Engineer: This site on the HIT-like protein HinT features a helical leucine, with several side chains of a minibinder gathered around it.

The target sequence: MAGEPRSDCLFCKIVSGEVPATVVRESETTLAFRDINPQAPVHVLVIPKAHHADAAALAAAAPEAAADVLREAGAVAEQEKTDGTGYRIVFNTGAGAGQTVFHAHAHVLGGRGLEWPPG

The starting binder: QPFLDKIFRIMEEMAGGRLSPFYPRFKAQIRRMRRRAPKLKKKNFGYIAFQFFDESRHASEAEFERLLRKYERRFLAQAAQQ

Co-folded model of the target and the binder:
Amino acid sequence: MAGEPRSDCLFCKIVSGEVPATVVRESETTLAFRDINPQAPVHVLVIPKAHHADAAALAAAAPEAAADVLREAGAVAEQEKTDGTGYRIVFNTGAGAGQTVFHAHAHVLGGRGLEWPPG
Amino acid sequence: QPFLDKIFRIMEEMAGGRLSPFYPRFKAQIRRMRRRAPKLKKKNFGYIAFQFFDESRHASEAEFERLLRKYERRFLAQAAQQ
């Protein structure tokens, strides 16, 4: 069933607390925690608590939760003091884009210059 | 090691009876890394171990060899930061 926790999903285990993470923000529908291998001085993952495979699936099934993820990503940037200097919100979809955990997650990247092209 | 036994139990539950053929080597490497980074806090150790497990679940032998080296570096780097 869409949105139900999955026993084989690492991020569902983080939401439940079975797998530890460094949580920076939490809302009713979302969890934000630090990437353990940061690619920028600010690198935080924002995820829906409900399990959806990627951002498009999340937005199709639960548009308010998708909006919550984006809202909370902005709140992370503000809390991490990178909102004024700039930050990037990235959703990777599929193995070709580097997705390795198939639970929708936004990368919040900031604290340094972010270059173009994006990839 | 009750901590390691706990995380392996969770990993085995996640696999649902479909453990990688490299899982015995994975476990051996996790035990070795626990000994080599004894001051790395259990929370951070666990997080890295679960990422390694998740990425390695369907790895070929060549991919698994690369992941062994990748995660060894990550354990040691995180321990140095504490």

Analyst: That is target Leu10, covered by binder Met14, Phe50 and Asp54. Target Ile36, in a loop, meets binder Tyr47, Ile48 and Gln78. All structures and binding effects here are computed rather than measured.

Engineer: What happens on changing binder tyrosine 47 to leucine, in helix 3?

Analyst: Computed binding goes up, and this mutant becomes the working design. Tyrosine lies against target Phe33 and Ile36 and hydrogen-bonds to the Arg34 backbone. Leucine keeps Ile36, while binder Lys43 gains a hydrogen bond to target Thr22. A smaller side chain may let the helix settle better.

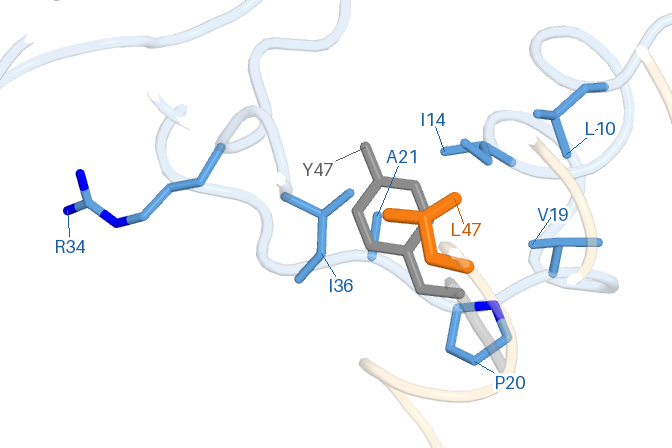
Tyrosine 47 to leucine near target Arg34 and Ile36, with the old side chain gray, the new one orange and target residues blue. These views use one predicted model apiece and draw its polar contacts as dashes; the text counts only contacts that most of the models share.

Engineer: And isoleucine 10 to glutamine, phenylalanine 50 to isoleucine and glutamate 55 to asparagine, together?

Analyst: That mutant comes out far behind in the prediction, with no reliable placement on the target. Beforehand, Phe50 covers target Leu10 and Val19, Glu55 meets target Thr100, and binder Ile10 grazes target Lys13 and Glu18. Disturbed packing is plausible, but no single mutation can be blamed.

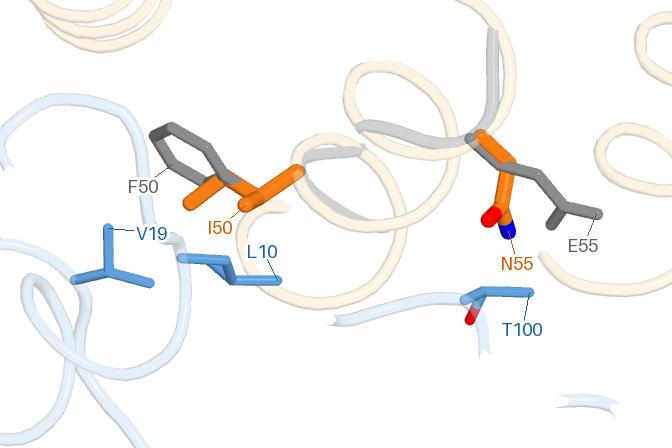
Phenylalanine 50 to isoleucine and glutamate 55 to asparagine, overlaid on the earlier pose beside target Leu10, Val19 and Thr100.

Engineer: What about aspartate 54 to threonine, in helix 3?

Analyst: It is predicted to weaken binding, so Asp54 stays. In the working design, aspartate only brushes target Asp8, Thr100 and Val101; threonine brushes Leu10 instead of Asp8. Such faint contacts explain little, though threonine's branching may suit the helix poorly.

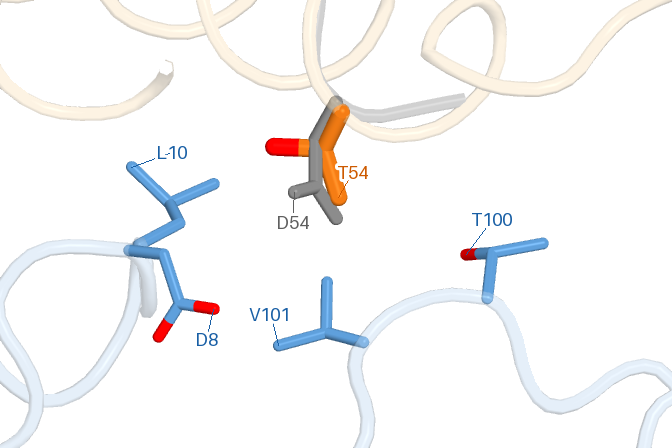
Aspartate 54 to threonine, with target Asp8, Leu10, Thr100 and Val101.

Engineer: How does phenylalanine 50 to leucine fare?

Analyst: It comes out ahead in the prediction and is kept. Leucine rests on the same target residues, Leu10 and Val19, and binder Ile10 now reaches Val19 too. This patch seems to prefer a compact hydrophobic side chain to a ring.

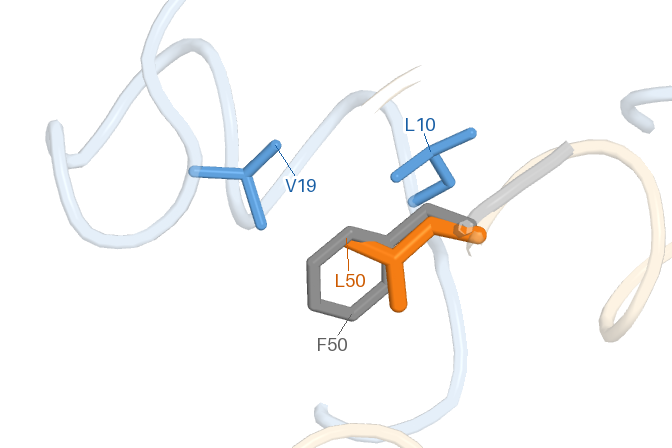
Phenylalanine 50 to leucine, beside target Leu10 and Val19.

Engineer: Suppose we pair glutamate 13 to aspartate with leucine 47 to phenylalanine?

Analyst: Computed binding goes down sharply, and neither is kept. Either acid forms a salt bridge with target Lys13. Leu47 now sits on target Leu10 and Ile36, whereas phenylalanine meets Ile14, Phe33 and Ile36. That shift makes the ring the likelier cause, although this pair alone cannot establish it.

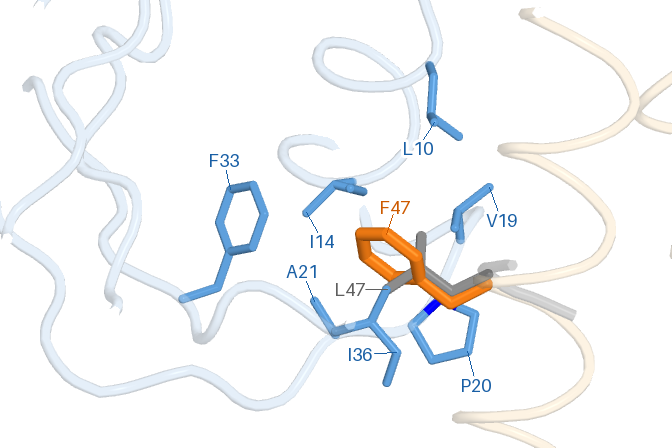
Leucine 47 to phenylalanine, among target Leu10, Ile14, Phe33 and Ile36.

Engineer: In helix 4, what does arginine 74 to valine do?

Analyst: It is predicted to strengthen binding and joins the working design. Both side chains lean on target Asn37, and binder Glu13 loses its salt bridge to target Lys13. The contacts don't explain the gain; perhaps a short, uncharged residue is easier to hold in place.

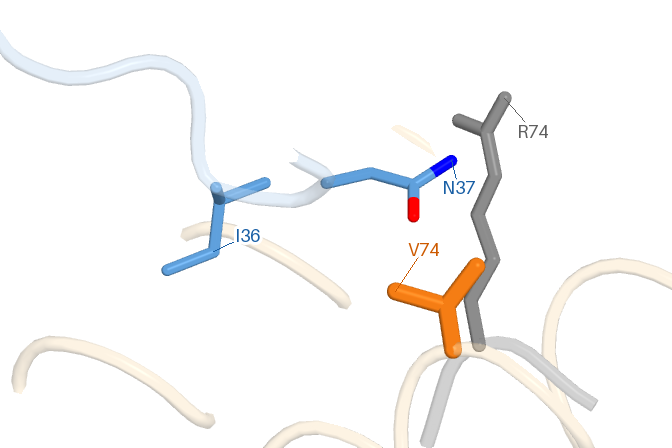
Arginine 74 to valine, near target Ile36 and Asn37.

Engineer: And lysine 41 to glutamate with glutamine 81 to arginine?

Analyst: The prediction puts this mutant ahead, so both carry forward. Binder position 41, in a loop, has no lasting target contact either way. Arg81, in helix 4, just reaches target Pro38, where glutamine has no steady partner. Which mutation helps is unresolved.

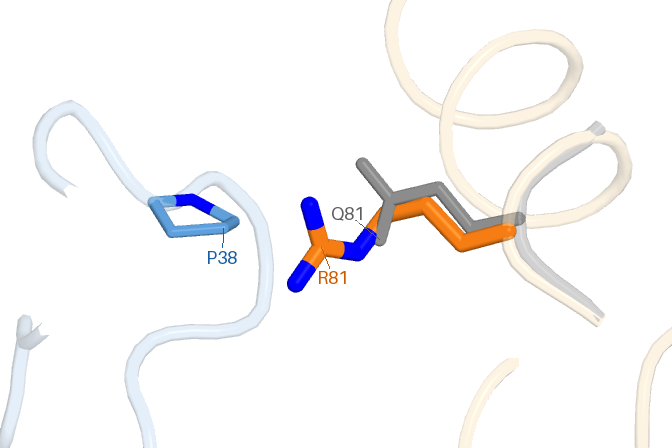
Glutamine 81 to arginine, beside target Pro38.

Engineer: What comes of glutamate 13 to glycine, in helix 1?

Analyst: Computed binding is about level, and Glu13 stays. Its salt bridge to target Lys13 is present again in the working design, but it also sits near the negative target Glu18. Glycine removes both attraction and repulsion, which may roughly cancel.

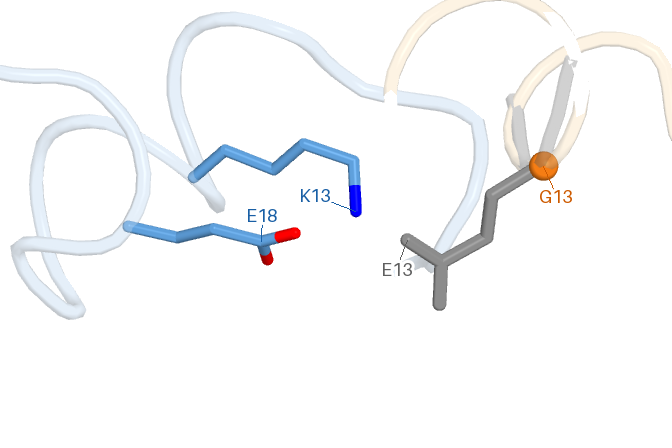
Glutamate 13 to glycine, with target Lys13 and Glu18.

Engineer: Back in helix 3, how about isoleucine 48 to glutamate?

Analyst: It is predicted to weaken binding greatly and is dropped. Glutamate still touches target Ile36 and adds a hydrogen bond to Asn37. Binder Gln51 gains contact with Ile36, but binder Asn44 loses it, and Val74 leaves target Asn37. Placing a charge against hydrophobic Ile36 probably costs more than the hydrogen bond repays.

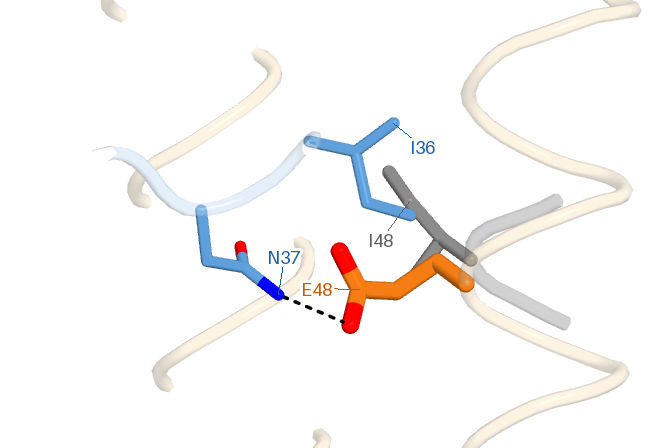
Isoleucine 48 to glutamate, by target Ile36 and Asn37.

Engineer: And methionine 14 to serine, in helix 1?

Analyst: Computed binding falls steeply, so Met14 stays. Methionine stretches across target Asp8, Leu10 and Lys13, while the mutant has no dependable bound arrangement. Serine is presumably too short and polar to cover that surface.

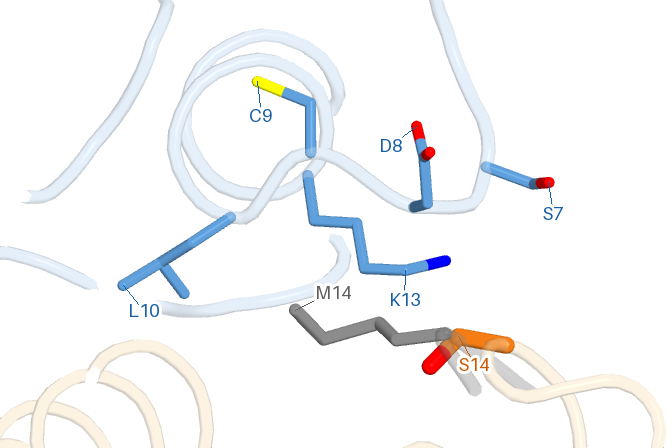
Methionine 14 to serine, superimposed on the earlier pose near target Asp8, Leu10 and Lys13.

Engineer: What if we combine glutamine 1 to serine, phenylalanine 26 to leucine and glutamine 51 to methionine?

Analyst: Together they are predicted to strengthen binding, and all enter the working design. Binder positions 1, at the terminus, and 26, in helix 2, make no steady target contact before or after. Position 51 rests on target Leu10 in both cases. Nonpolar methionine may suit that leucine better, but its effect isn't isolated.

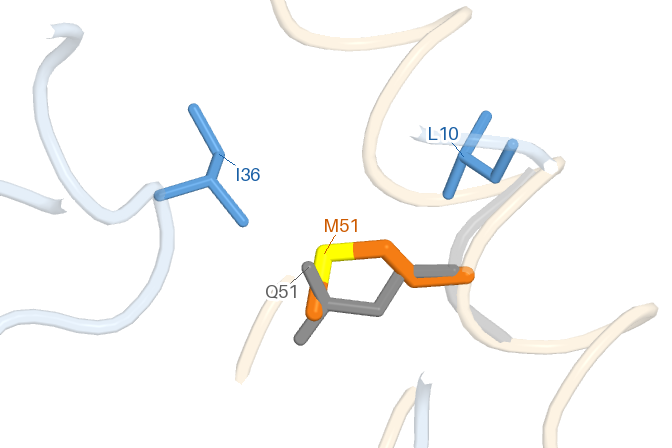
Glutamine 51 to methionine, with target Leu10 and Ile36.

Engineer: How about methionine 14 to glutamate, isoleucine 48 to methionine and arginine 57 to phenylalanine?

Analyst: The prediction leaves that mutant far behind, and it is set aside. Glu14 retains target Asp8, a like charge, but loses Leu10 and Lys13. Phe57 gives up arginine's hydrogen bond to the Asp8 backbone, while Met48 still meets target Ile36. Binder Ile10, Glu13 and Lys43 also lose contacts. The serine result makes position 14 a suspect, though the others may contribute.

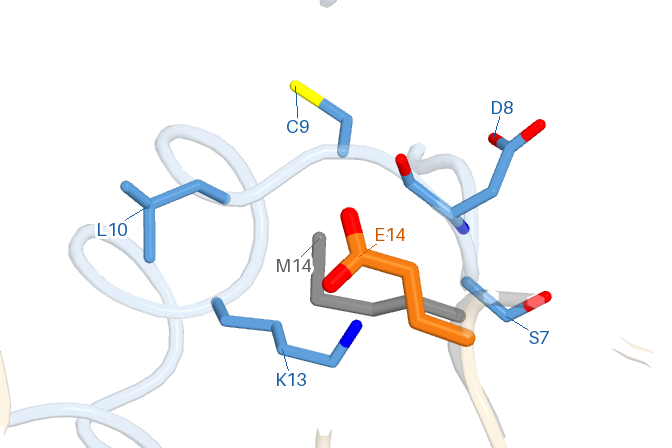
Methionine 14 to glutamate, near target Asp8, Leu10 and Lys13.

Engineer: What does glutamate 13 to aspartate do alone?

Analyst: Computed binding hardly moves, and the working design stands. Aspartate preserves both the bridge to target Lys13 and the closeness to Glu18. This suggests that Phe47 causes the drop in the earlier pair, although the surrounding design differs.

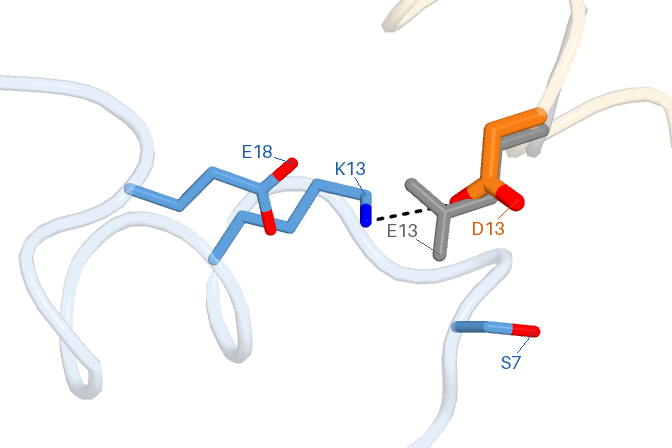
Glutamate 13 to aspartate, beside target Ser7, Lys13 and Glu18.

Engineer: And methionine 14 to glutamine, leucine 50 to tryptophan and aspartate 54 to glutamine?

Analyst: They are predicted to weaken binding severely, and none is adopted. No trustworthy pose emerges, so the new contacts are unknown. Met14 and Leu50 both cover target Leu10, where added polarity or bulk could be disruptive. Asp54 only skims the target, but its replacement cannot be cleared.

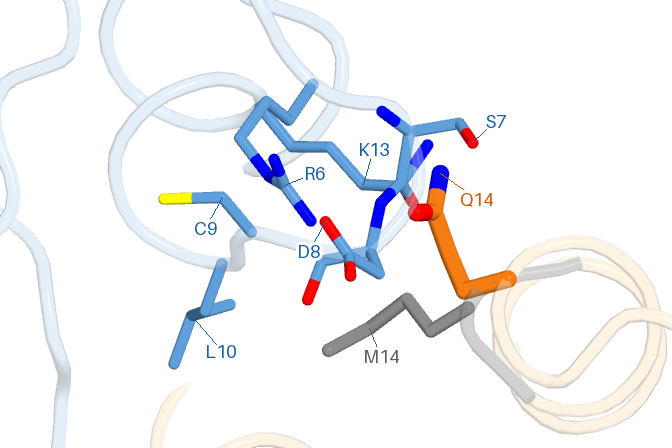
Methionine 14 to glutamine, placed on the earlier pose with target Asp8, Leu10 and Lys13.

Engineer: What follows from methionine 51 to phenylalanine?

Analyst: The prediction is roughly a tie, so Met51 remains. The ring keeps target Leu10 and adds Phe11, Ile36 and Val101, while binder Leu47 shifts from target Leu10 to Ile14 and Ala21. Rearranging that neighbor may offset the broader contact.

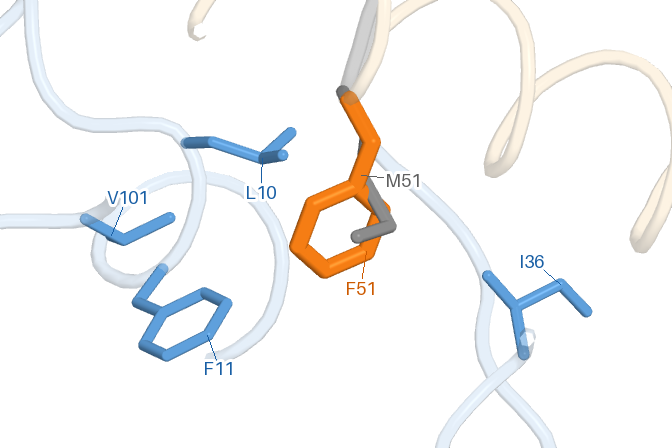
Methionine 51 to phenylalanine, among target Leu10, Phe11, Ile36 and Val101.

Engineer: And proline 2 to alanine, valine 74 to isoleucine and glutamine 78 to alanine?

Analyst: Computed binding stays about the same, and the working design is unchanged. Binder position 2 has no steady target contact either way, and Ile74 meets target Asn37 as valine does. Ala78 loses glutamine's packing and backbone hydrogen bond with target Ile36, but binder Arg81 now bonds to that backbone, possibly compensating.

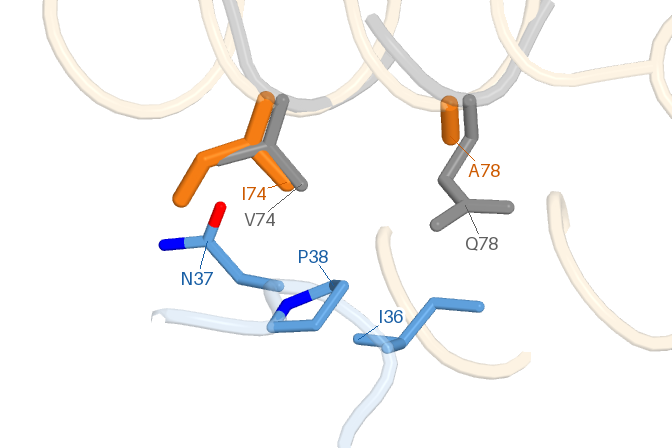
Valine 74 to isoleucine and glutamine 78 to alanine, near target Ile36, Asn37 and Pro38.

Engineer: Which design leads overall?

Analyst: The one carrying Ser1, Leu26, Glu41, Leu47, Leu50, Met51, Val74 and Arg81. It comes out far ahead of the start in the prediction, with a confidently modelled interface.

Its sequence: SPFLDKIFRIMEEMAGGRLSPFYPRLKAQIRRMRRRAPKLEKKNFGLIALMFFDESRHASEAEFERLLRKYERVFLAQAARQ

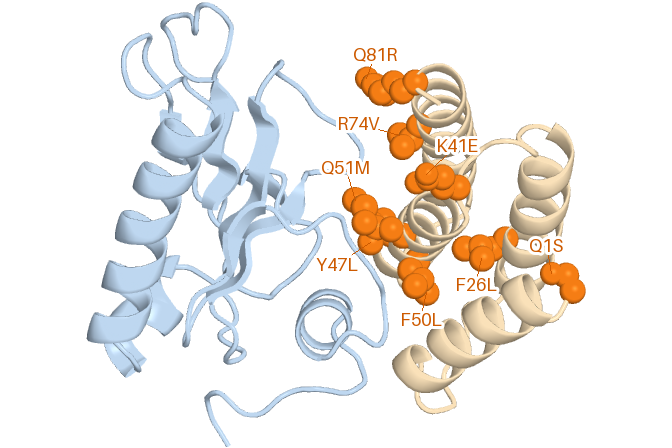
The final complex, with the target pale blue, the binder pale orange and side chains that differ from the start as orange spheres.

Engineer: So what does this target want from a binder?

Analyst: The predictions favor hydrophobic cover over target Leu10, Val19 and Ile36. On the binder, that means a long methionine at 14, leucine rather than an aromatic ring at 47 and 50, isoleucine at 48, and methionine or phenylalanine at 51. Valine at 74 suits target Asn37, and isoleucine appears tolerated.

Around that core, binder Lys43 hydrogen-bonds to target Thr22, while binder Arg57 and Gln78 bond to the target backbone at Asp8 and Ile36, though none is shown to be essential. Binder position 13 is permissive.

The predictions argue against a small polar residue at 14, a negative charge at 48 and threonine at 54. They also caution against adding contacts for their own sake, since a new hydrogen bond or a broader ring seems to help little if it unsettles the neighboring packing.